A lone tyrosine stands among the mostly small and aliphatic side chains of a largely helical site on the target, a DUF4351 domain-containing protein from Thiohalocapsa marina. The binder is a nanobody, numbered sequentially along its chain rather than by an antibody scheme. Every structure here, and every gain or loss, is computed rather than measured.

Target sequence: MTGFVARFTEQGRQQGETHLVLRQLNRRLGSVPDAYRQRIESLLVEQIETLGEDLLDFTGPADLEAWLARH

Starting nanobody and first lead: QVQLVESGGGLAKPGGSLRLSCVATGTLSSFSKMGWYRQAPGKDRELVAEILFLGWINYADSVKGRFTISRDDAKNAVYLQMSDLKSEDTAVYYCNIHTYYRRGGDFIDNTYWGQGTRVTVSS

## Mutant 1

Q: The binder's F53 lies against target E65 and makes backbone hydrogen bonds to target Y36 and E65, while its CDR2 neighbour W56 covers target L29, V32, P33, Y36 and P61. What does F53I+W56I do?

A: The modelled interaction gets much weaker, and the nanobody has no reliable placement. Isoleucine probably cannot cover the tryptophan's broad patch, though neither change is tested alone.

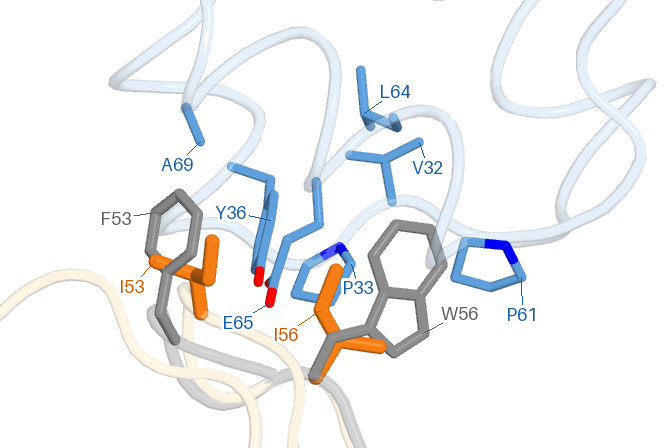
W56I and F53I are overlaid on the earlier pose near target P33, Y36 and E65, with old side chains gray, new ones orange and target residues blue. In every panel, a dashed line is a polar contact in that particular model; the text follows the consensus of the predictions, so the two can differ.

## Mutant 2

Q: What about L52E+N58L+R102E? In the binder, L52 rests on target P61 and E65, N58 grazes that proline, and R102 hydrogen-bonds to the backbone of target R70.

A: The result is a far weaker modelled interaction, with no trustworthy contacts. One plausible cost is placing a negative charge beside target E65.

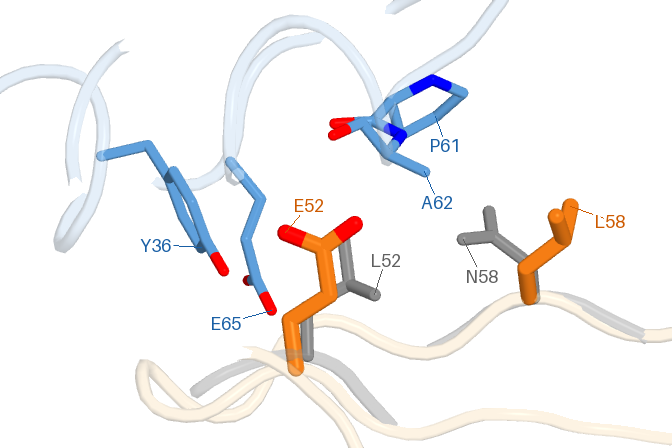
L52E and N58L are superimposed on the earlier pose beside target P61 and E65.

## Mutant 3

Q: L52I+R102Y reshapes the leucine touching target P61 and E65 and replaces the arginine bonded to target R70's backbone. How does it fare?

A: It greatly weakens the modelled interaction, leaving the pose uncertain. Isoleucine branches nearer the backbone and may fit poorly, but the tyrosine's share cannot be separated here.

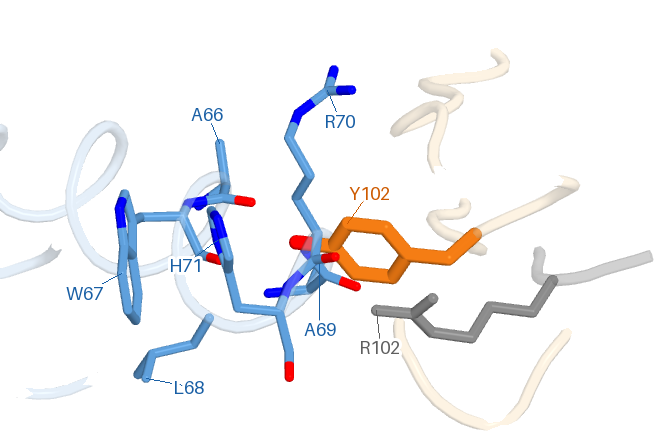
R102Y is laid onto the earlier pose near target A69, R70 and H71.

## Mutant 4

Q: The binder's L54 contacts target A35 and Y36, with a backbone hydrogen bond to the latter, and Y100 in CDR3 covers target A66 and A69. What follows from L54R+Y100W?

A: The modelled interaction becomes much weaker, and no clear arrangement emerges. Arginine may suit the nonpolar contact poorly, or tryptophan may be too bulky against the helix.

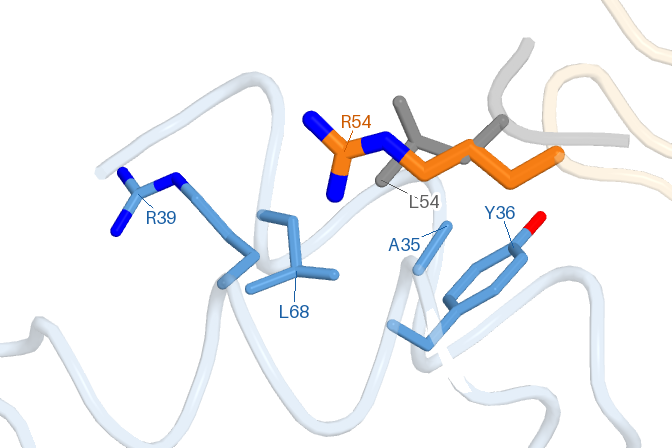
L54R appears beside target A35, Y36 and R39.

## Mutant 5

Q: What does K33T+F53L+R102Y bring? K33 in CDR1 skims target A62 and E65, F53 leans on target E65 and bonds to it and Y36, and R102 bonds to target R70's backbone.

A: The modelled interaction gets much stronger, making this the current lead. T33 remains peripheral, and L53 keeps both backbone hydrogen bonds but no longer leans on target E65. Y102 retains the bond to target R70 and adds packing against it. Elsewhere, binder S32 gains a hydrogen bond to target E65, and binder L52 reaches target Y36. The loops may settle more closely, though no single change can take the credit.

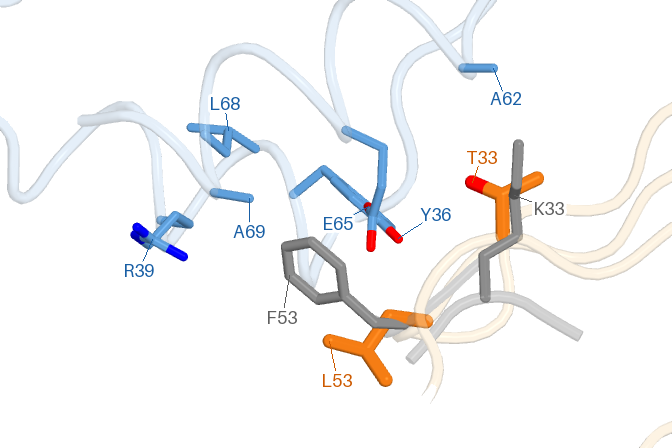
F53L and K33T are shown with target Y36, A62 and E65.

## Mutant 6

Q: S32F+L52D+L54T alters the serine bonded to target E65, the leucine against target Y36, P61 and E65, and the leucine against target A35 and Y36. What happens?

A: Compared with the current lead, the modelled interaction is far weaker, without a dependable pose. Losing the serine hydroxyl, bringing an acid near target E65 and shrinking a nonpolar contact could each contribute.

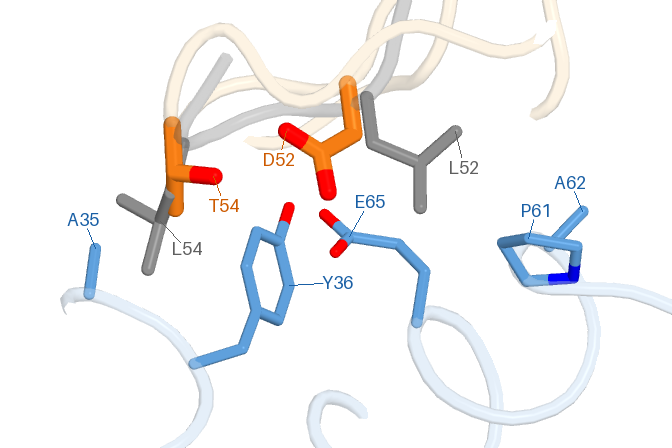
L52D and L54T are overlaid on the earlier pose near target A35, Y36 and E65.

## Mutant 7

Q: Binder W56 spans the patch around target P33, Y36 and P61, and binder F107 lies on target A69 and R70. How does W56L+F107T compare?

A: The modelled interaction weakens sharply, and the docking is unresolved. Both changes remove aromatic rings, probably leaving nonpolar target surface uncovered.

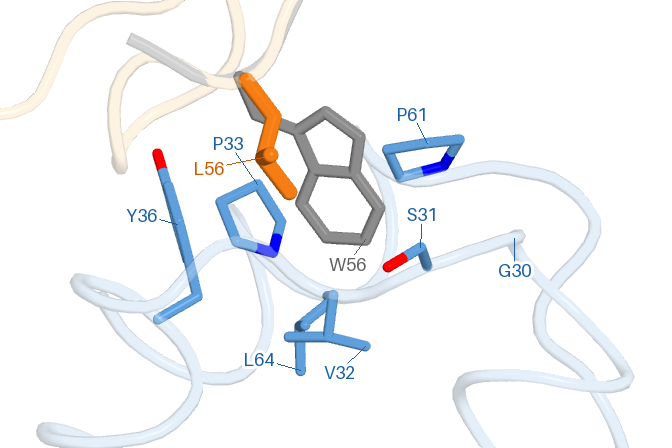
W56L is placed on the earlier pose among target V32, P33, Y36 and P61.

## Mutant 8

Q: What comes of T33S+F107L, given that T33 only brushes target A62 and E65 while F107 presses on target A69 and R70?

A: A much weaker modelled interaction results, with no settled placement. Leucine may be a poor substitute for a flat ring, or threonine's methyl group may support the binder's own structure.

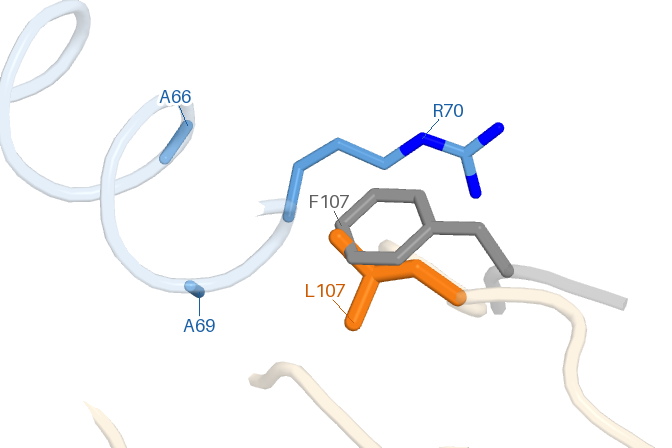
F107L is drawn with target A66, A69 and R70.

## Mutant 9

Q: In the current lead, T33 borders target A62 and E65, N58 rests on target P61, and Y102 holds target R70. What is the effect of T33E+N58W+Y102D?

A: The modelled interaction turns far weaker, and its contacts cannot be read reliably. Glutamate may repel target E65, tryptophan may crowd target P61, and aspartate lacks the tyrosine's packing surface.

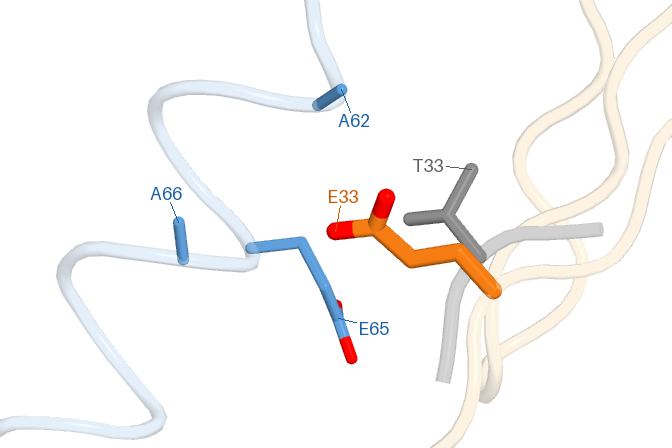
T33E is seen near target A62, E65 and A66.

## Mutant 10

Q: Y100W+F107I enlarges the ring over target A66 and A69 and removes the one over target A69 and R70. Where does that leave the design?

A: Its modelled interaction is much weaker and its orientation uncertain. Y100W also appears in mutant 4, hinting that a larger ring fits badly, but both times it has a companion change.

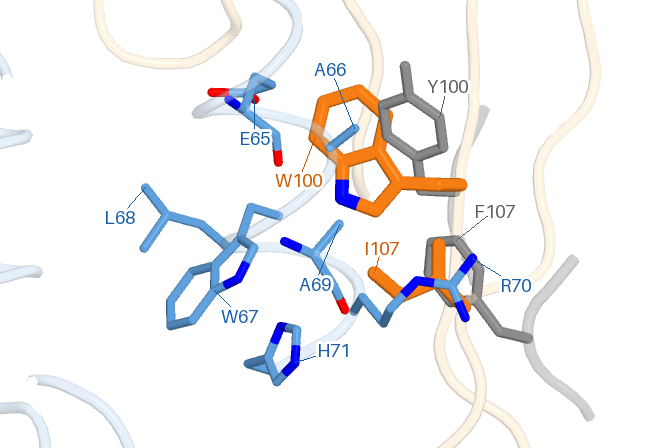
Y100W and F107I are superimposed on the earlier pose along target A66, A69 and R70.

## Mutant 11

Q: Binder Y100 covers target A66 and A69, while binder Y102 lies along target R70 and bonds to its backbone. What does Y100K+Y102F do?

A: It makes the modelled interaction far weaker, with no convincing pose. Lysine offers the alanines no flat face, and phenylalanine lacks the hydroxyl that probably makes the hydrogen bond.

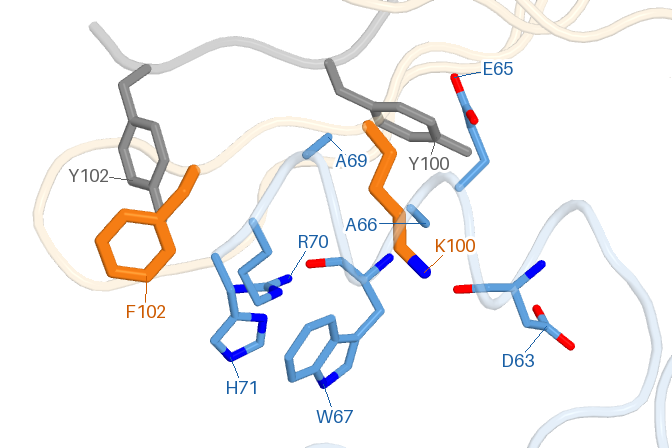
Y100K and Y102F are laid onto the earlier pose by target A66, A69 and R70.

## Mutant 12

Q: T33S+F107Y trims the threonine near target A62 and E65 and adds a hydroxyl to the ring on target A69 and R70. What is the outcome?

A: The modelled interaction gets much weaker, and the complex is poorly defined. Burying the hydroxyl may be costly, but T33S, shared with mutant 8, could explain both losses.

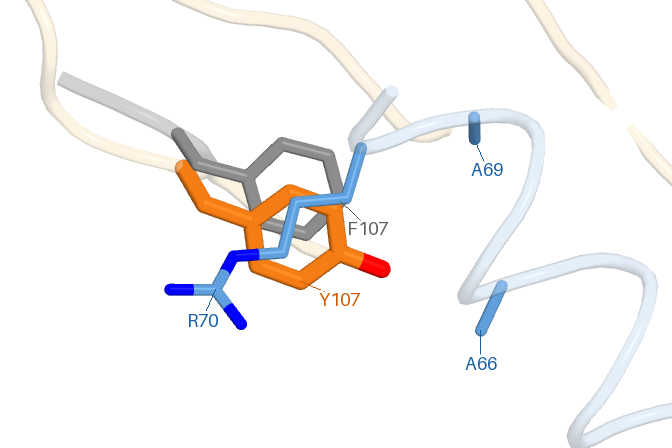
F107Y appears with target A66, A69 and R70.

## Mutant 13

Q: F31 in CDR1 has no consistent contact with the target, and N58 in CDR2 sits against target P61. How does F31I+N58T fare?

A: The modelled interaction gets stronger, and this mutant becomes the current lead. I31 likewise makes no lasting contact, T58 only grazes target P61, and binder L52 now also meets target A62. A small shift in the loops is possible, but the contacts do not clearly explain the gain.

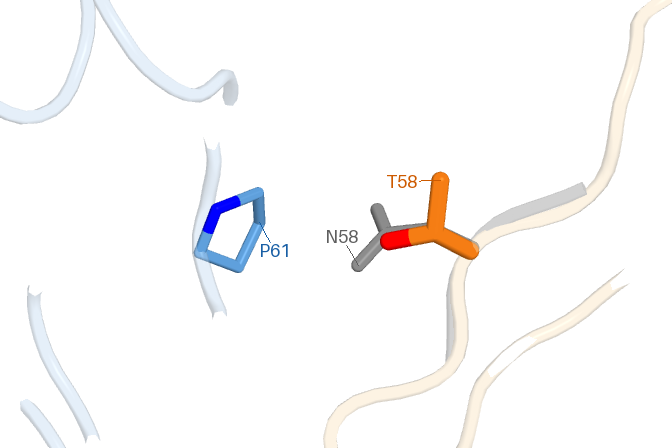
N58T is shown beside target P61.

## Mutant 14

Q: What happens when Y100R+Y102R replaces both the tyrosine over target A66 and A69 and the one holding target R70?

A: The modelled interaction weakens greatly. R100 still touches target A66 but puts its positive charge near target R70, while R102 merely brushes target A69. The hydrogen bonds from binder S32 to target E65 and binder L53 to target Y36 disappear. Repulsion and lost ring packing probably unsettle the wider interface.

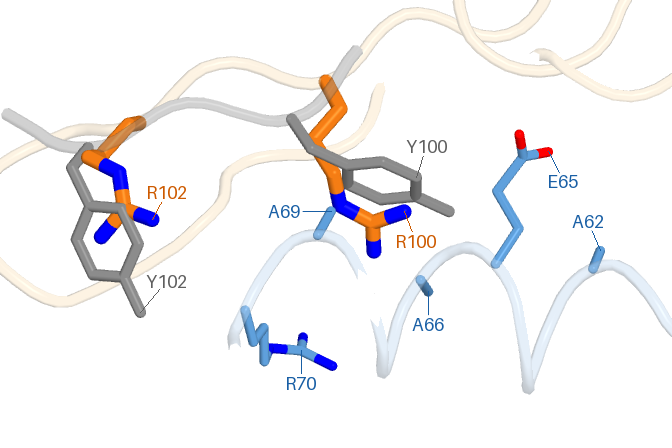
Y100R and Y102R are drawn near target A66, A69 and R70.

## Mutant 15

Q: Binder L52 now nestles among target Y36, P61, A62 and E65, and binder L54 meets target A35 and Y36. What about L52V+L54E?

A: The modelled interaction is far weaker, and no credible placement is found. Valine may be too short for its space, and glutamate is an unlikely match for a nonpolar patch.

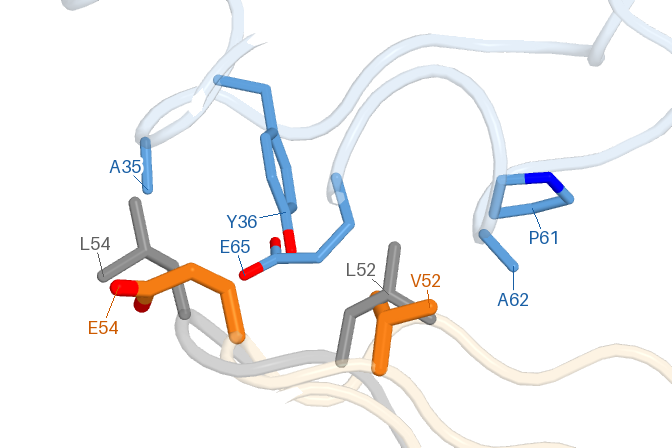
L52V and L54E are overlaid on the earlier pose near target A35, Y36 and P61.

## Mutant 16

Q: In the current lead, L53 makes a backbone hydrogen bond to target Y36, and F107 covers target A69 and R70. What does L53Q+F107M produce?

A: It gives a much weaker modelled interaction. Q53's backbone bonds to target E65 instead, and M107 retains only target R70. Binder W56 gains target L64, but binder Y100 loses target A69. Uncovering that alanine may account for part of the loss.

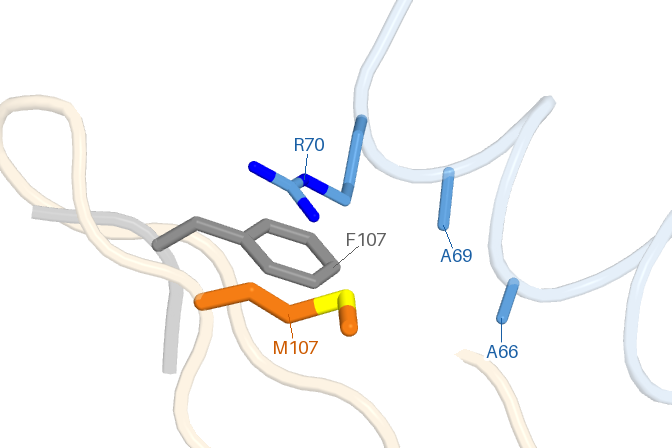
F107M is pictured with target A66, A69 and R70.

## The overall best

Mutant 13, carrying F31I+K33T+F53L+N58T+R102Y relative to the start, is the best design. Its modelled interaction is much stronger than the starting nanobody's, and its interface is predicted with moderate confidence.

Final sequence: QVQLVESGGGLAKPGGSLRLSCVATGTLSSISTMGWYRQAPGKDRELVAEILLLGWITYADSVKGRFTISRDDAKNAVYLQMSDLKSEDTAVYYCNIHTYYYRGGDFIDNTYWGQGTRVTVSS

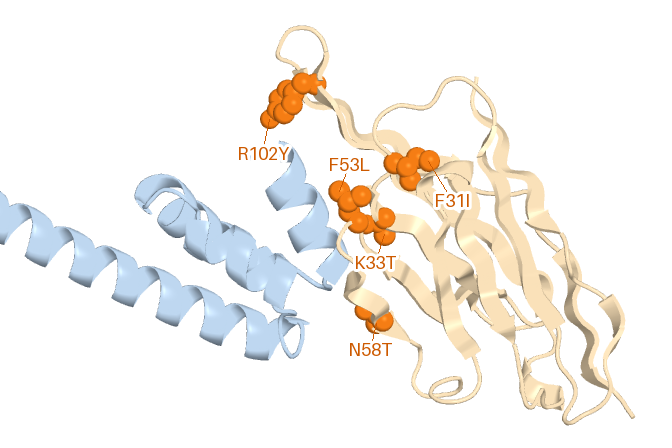
The whole final complex shows the target in pale blue and the binder in pale orange, with side chains that differ from the start as orange spheres.

## What this target wants

The predictions favor a nonpolar CDR2 around target Y36: leucines at binder positions 52 and 54, a broad tryptophan at 56, and backbone hydrogen bonds from 53 and 54. Nearby, the binder's small, polar S32 bonds to target E65. In CDR3 they favor the rings of Y100, Y102 and F107 over target A66, A69 and R70, with binder Y102 also bonding to the target backbone.

They disfavor designs that put charge at binder positions 52, 54 or 100, shrink W56 or replace F107. Since every mutant combines changes, these preferences for single positions remain inferences.